Client: The target is Yersinia flagellar protein FlhE: MLTCLSRRVLVGLFSIGILPLNAMASGSWVADDIGITQSVRGVAISAKPLQSPVALAQDNARIVSISWRYQLMSAAPDGLQVKLCTPTRCMPLEGGSGLSRGLAGEAAATQLTFIYFIAGKGRVNPPLQVINHQVIVNYR

The starting nanobody, numbered sequentially, is: EVQLVESGGGLVQPGRSLTLSCAASGFSFSIKIMGWYRQAPGKQRELVAAIKGHNTLMADSVKGRFTISRDNAKNSIYLQMNSLRPEDTALYYCAAYINSEGTLYWGQGTQVTVSS

Consultant: Every structure and effect on binding here is a computational prediction, not a measurement.

Client: The first round is Y97F. The binder's Y97, in CDR3, hydrogen-bonds to target Q71 and rests against N132. Upgrade or downgrade?

Consultant: A predicted downgrade, with no reliable placement on FlhE. Losing the hydroxyl while keeping the bulky ring may be the problem. The starting design remains the current lead.

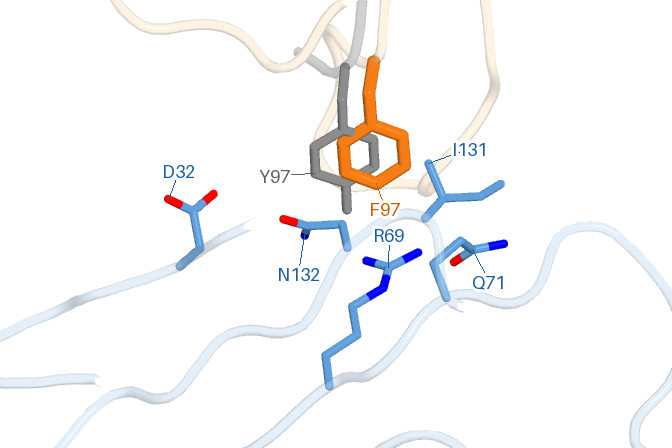
Y97F, with the old side chain gray, the new one orange, and target D32, R69, Q71, I131 and N132 blue. In every panel, a dashed line is a polar contact in that particular model; the text follows the consensus of the predictions, so the two can differ.

Client: G102 in CDR3 grazes target R69 and Q71. How does G102I rank against the current lead?

Consultant: The lead is predicted to bind more strongly. The variant's pose is uncertain; perhaps a branched side chain cannot fit where glycine does.

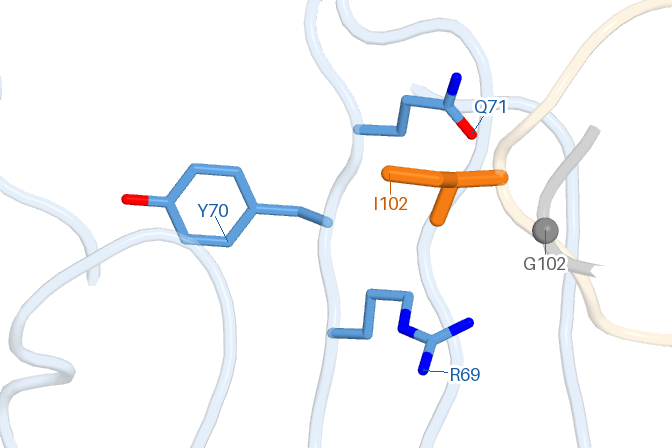
G102I overlaid on the earlier pose, beside target R69, Y70 and Q71.

Client: Predict the consequence of S100V, at a CDR3 position with no stable target contact.

Consultant: Probably no change in engagement, so it is not kept. V100 makes a backbone hydrogen bond to target R69, without evident benefit.

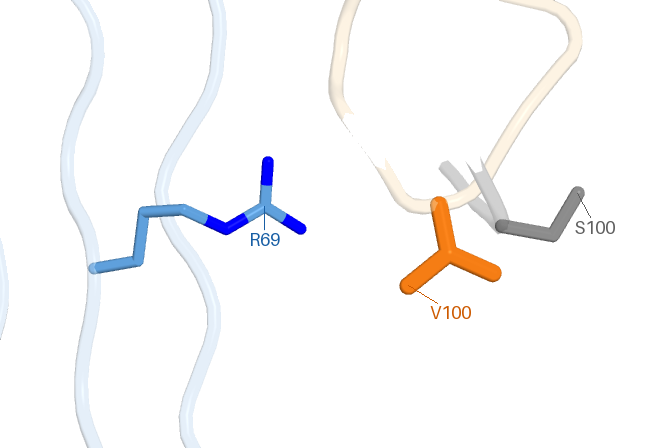
S100V beside target R69.

Client: Is K52L/N99Q an upgrade or a downgrade? K52 in CDR2 forms a salt bridge with target D32, hydrogen-bonds to its backbone and leans on D33. N99 in CDR3 has no consistent partner.

Consultant: A computed downgrade, without a dependable pose. Leucine cannot pair with the acidic D32, a plausible cause, though neither mutation is tested alone.

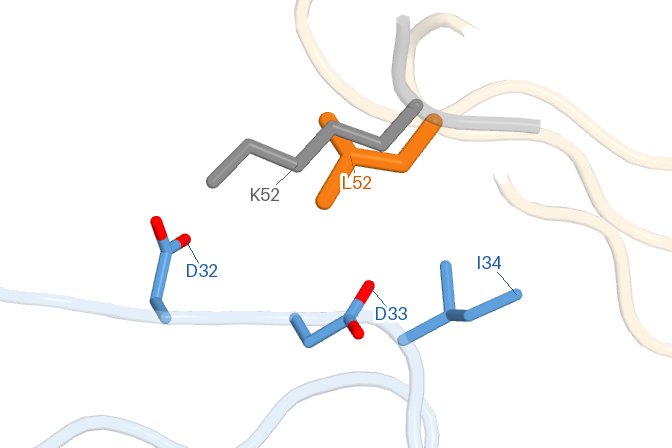
K52L beside target D32, D33 and I34.

Client: M58 in CDR2 has no lasting target contact. Which binds more strongly, M58Y or the current lead?

Consultant: The variant is predicted to be far stronger and becomes the lead. Y58 makes a backbone hydrogen bond to target T37. Such a bond does not require tyrosine, so the mutation may help by changing how this stretch sits.

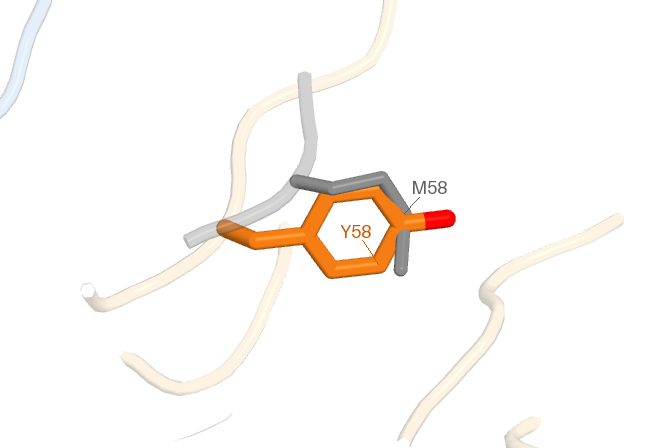
M58Y, with no target residue near enough to draw.

Client: What should S28A do to engagement? That CDR1 serine makes no regular contact with FlhE.

Consultant: Predicted engagement is stronger, so S28A joins M58Y in the lead. Alanine finds no partner either, and binder Y97 stops packing against target Q71. The contacts do not explain the gain.

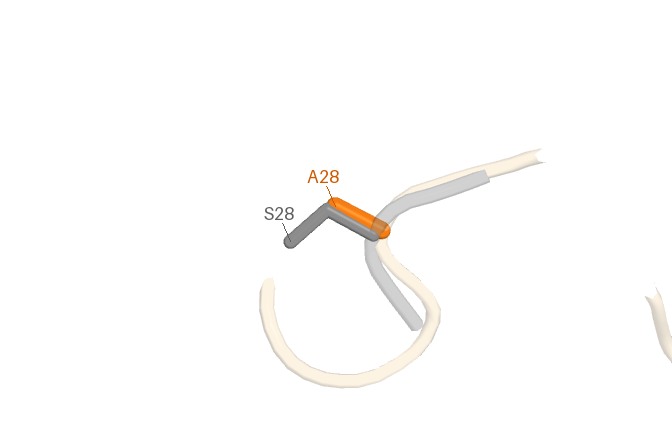
S28A, with no target residue in drawing range.

Client: In CDR2, N55 hydrogen-bonds to target D33 and K48 and lies against I34 and K48, while T56 brushes I34. Is N55Y/T56W a step up or down?

Consultant: A large predicted step down, with no convincing pose. Aromatic bulk may crowd this segment or disrupt the asparagine's polar contacts; this pair cannot separate those effects.

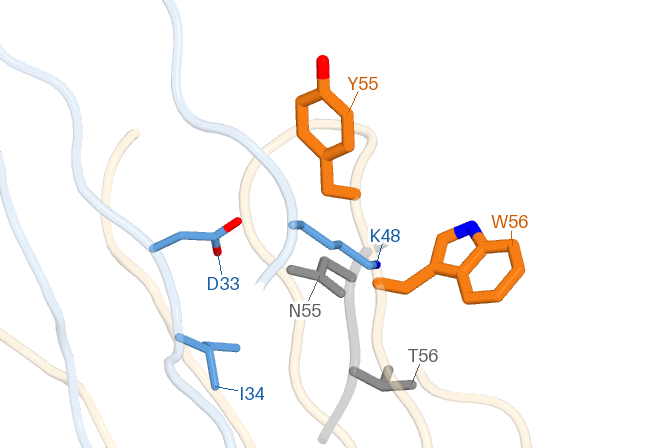
N55Y/T56W beside target D33, I34 and K48.

Client: Rank S100V/E101D against the current lead. In CDR3, S100 now has a backbone hydrogen bond to target R69, which E101 only skims.

Consultant: The lead is expected to bind far more strongly, and the variant cannot be placed reliably. S100V alone is neutral on the starting design, so suspicion falls on the shorter acid at 101, but the combination or the changed background could also matter.

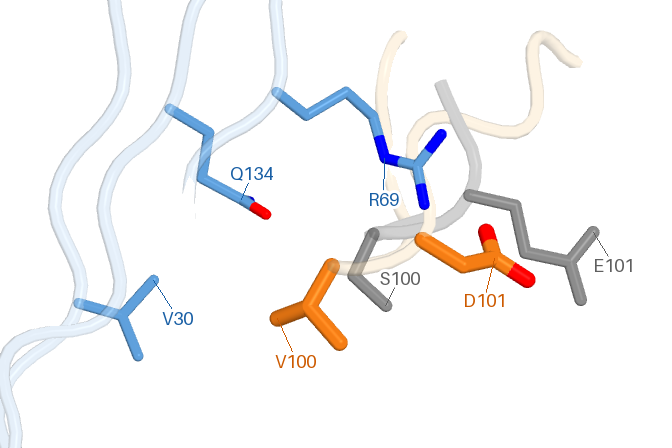
S100V/E101D beside target V30, R69 and Q134.

Client: I33 in CDR1 nestles against target D33 and I34. What follows from I33V?

Consultant: Much weaker predicted engagement. V33 touches the same residues, while binder S100 loses its backbone bond to target R69. Valine is a carbon smaller and may fill the space less snugly.

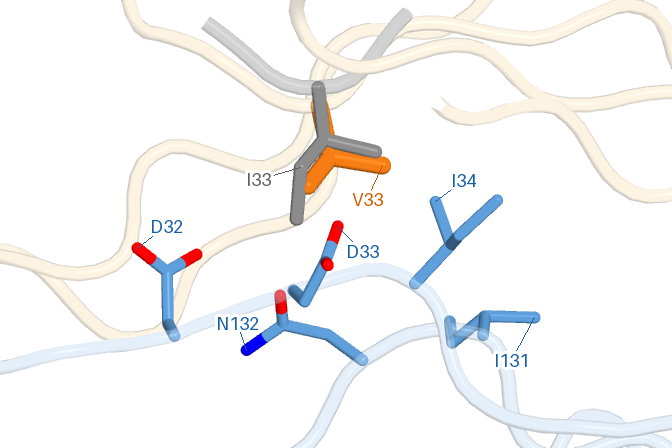
I33V among target D32, D33, I34, I131 and N132.

Client: S100D replaces the serine with that backbone bond to target R69. Upgrade or downgrade?

Consultant: Neither; a predicted sideways move, and the lead stands. D100 keeps the bond, binder L47 gains packing against target I131, and binder Y97 gains a hydrogen bond to target Q71. A negative charge near the arginine apparently adds little.

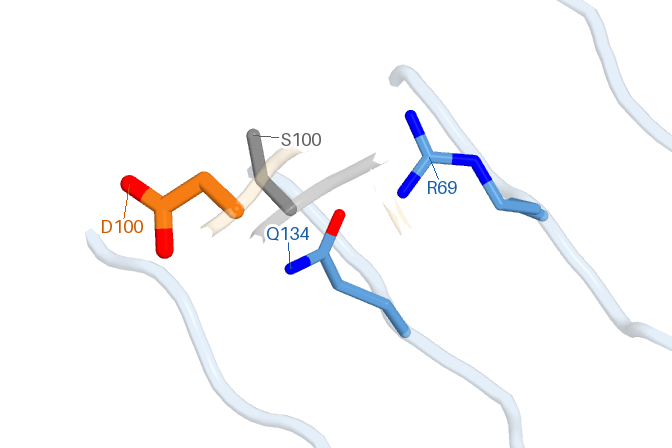
S100D beside target R69 and Q134.

Client: H54 in CDR2 has no settled target contact. How does H54S compare with the current lead?

Consultant: They look equivalent in the predictions, so H54 stays. Serine also lacks a partner, suggesting this position contributes little.

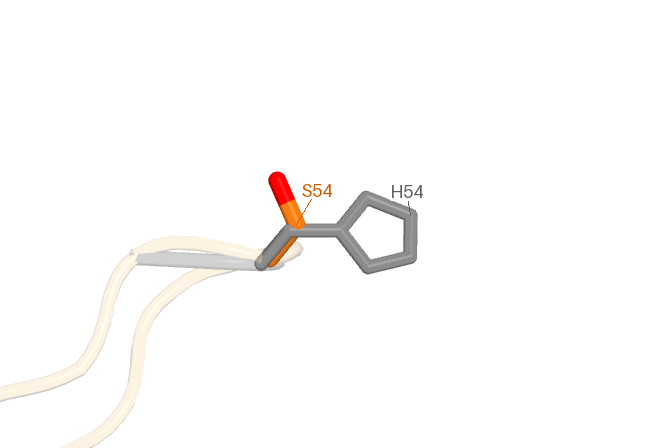
H54S, with no target residue close enough to show.

Client: Predict the effect of K32S, at a CDR1 lysine with no persistent hold on FlhE.

Consultant: Probably unchanged engagement, and it is not adopted. S32 stays unengaged, and binder S100 loses its bond to target R69. That bond therefore seems dispensable, and a poor explanation for the I33V result.

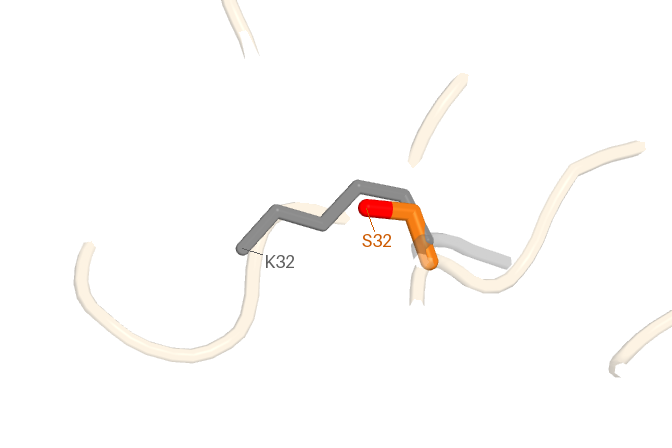
K32S, with no target residue nearby to draw.

Client: Is Y58T/Y97L an upgrade or a downgrade? Binder Y58 has its backbone bond to target T37, while binder Y97 now hydrogen-bonds to and presses against target N132.

Consultant: A predicted upgrade, and both mutations enter the lead. T58 only grazes T37, and L97 keeps the N132 packing without the hydrogen bond. Leucine may fit better than a ring, which would square with Y97F, but neither mutation can take the credit alone.

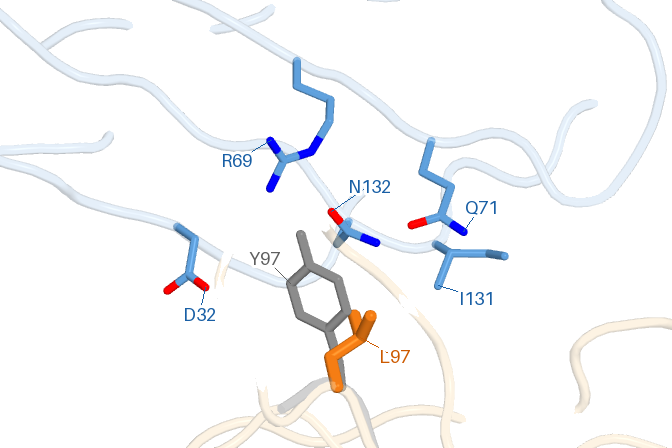
Y97L among target D32, R69, Q71, I131 and N132.

Client: Rank I33V against this new lead, where binder I33 still sits against target D33 and I34.

Consultant: The lead is predicted to bind far more strongly, and this time the variant has no trustworthy pose. The same loss in another background suggests that isoleucine's extra bulk matters.

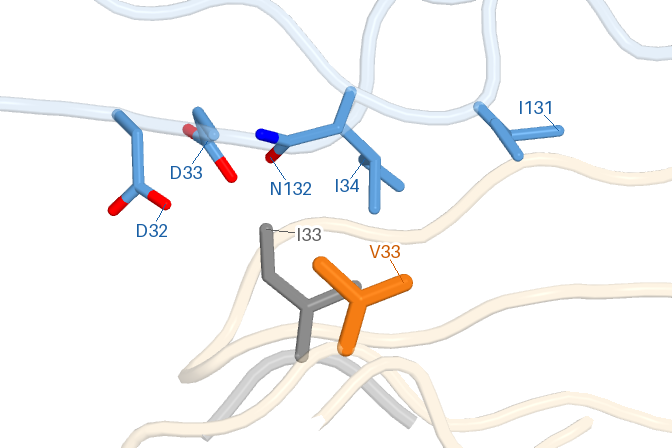
I33V beside target D32, D33, I34, I131 and N132.

Client: What about engagement with I33V/K52R? Binder I33 has that same packing, and K52 retains its salt bridge and backbone bond to target D32 and its contact with D33.

Consultant: It is expected to be much weaker, with the placement unresolved. I33V could account for that. Arginine keeps the charge and offers no rescue, but its own effect is unknown.

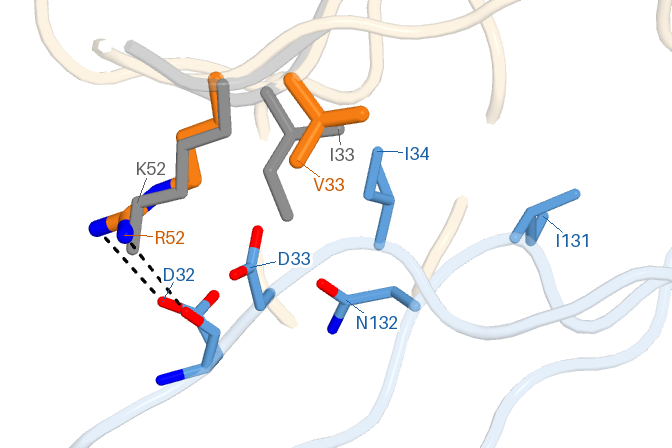
I33V/K52R among target D32, D33, I34, I131 and N132.

Client: I51 in CDR2 lightly touches target I34. Is I51V a step up or down?

Consultant: Neither, by prediction, so I51 stays. Valine makes the same glancing contact, so there is probably little packing to lose.

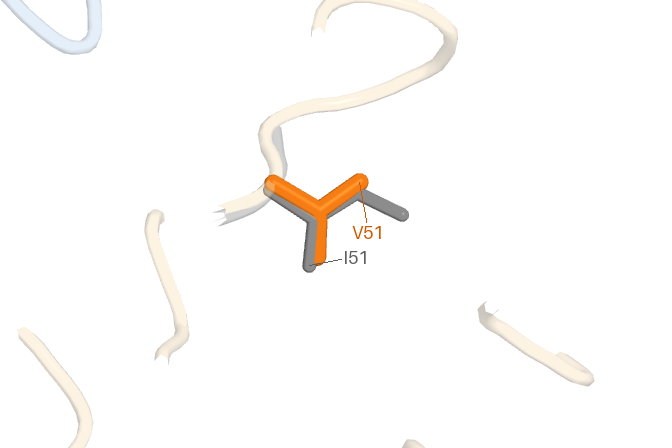
I51V, with no target residue within drawing distance.

Client: T56 in CDR2 just brushes target I34. Which binds more strongly, T56W or the current lead?

Consultant: The lead, by a wide computed margin. The variant finds no reliable pose, possibly because tryptophan is too large here. That could suffice to explain N55Y/T56W, leaving the effect of N55Y open.

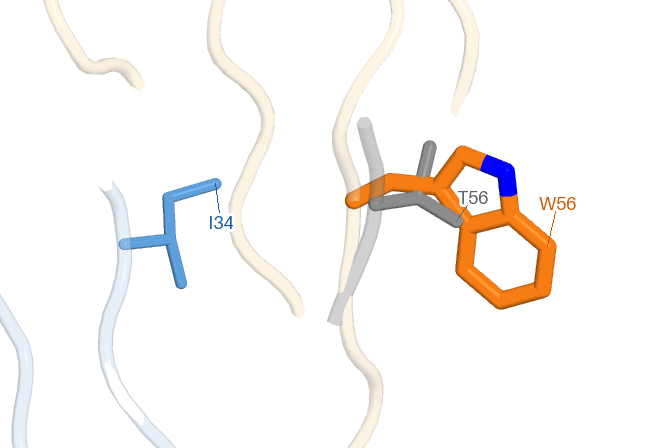
T56W beside target I34.

Client: Which design ranks highest overall?

Consultant: The one carrying S28A/M58T/Y97L relative to the start. Its predicted binding is far better than the starting design's, with moderate confidence in the interface: EVQLVESGGGLVQPGRSLTLSCAASGFAFSIKIMGWYRQAPGKQRELVAAIKGHNTLTADSVKGRFTISRDNAKNSIYLQMNSLRPEDTALYYCAALINSEGTLYWGQGTQVTVSS

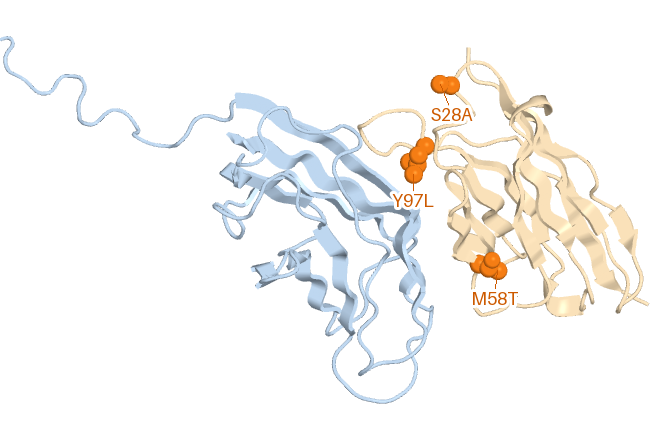
The final complex, with the target pale blue, the binder pale orange and side chains that differ from the start as orange spheres.

Client: What does FlhE want from a binder?

Consultant: The predictions favor a close fit along the target strand from D32 to T37. The clearest preference is isoleucine over valine at binder position 33, against target D33 and I34. Binder K52 supplies a positive charge for target D32, N55 a polar partner for D33, and A50 and L57 nonpolar packing around I34, though their individual contributions are untested.

In CDR3, they favor leucine at 97 against target N132, at least alongside threonine at 58, and glycine at 102, which makes a backbone hydrogen bond to target Q71. Alanine at binder position 28 helps without steady contact. In the modelled framework, Y37 and R45 rest on target M73, L47 makes a backbone bond to target Q129, and D60 hydrogen-bonds to target S39.

Binder positions 32, 51, 54 and 100 tolerate the single mutations tried. The predictions argue against I33V, T56W, G102I and Y97F, and against the pairs K52L/N99Q and S100V/E101D.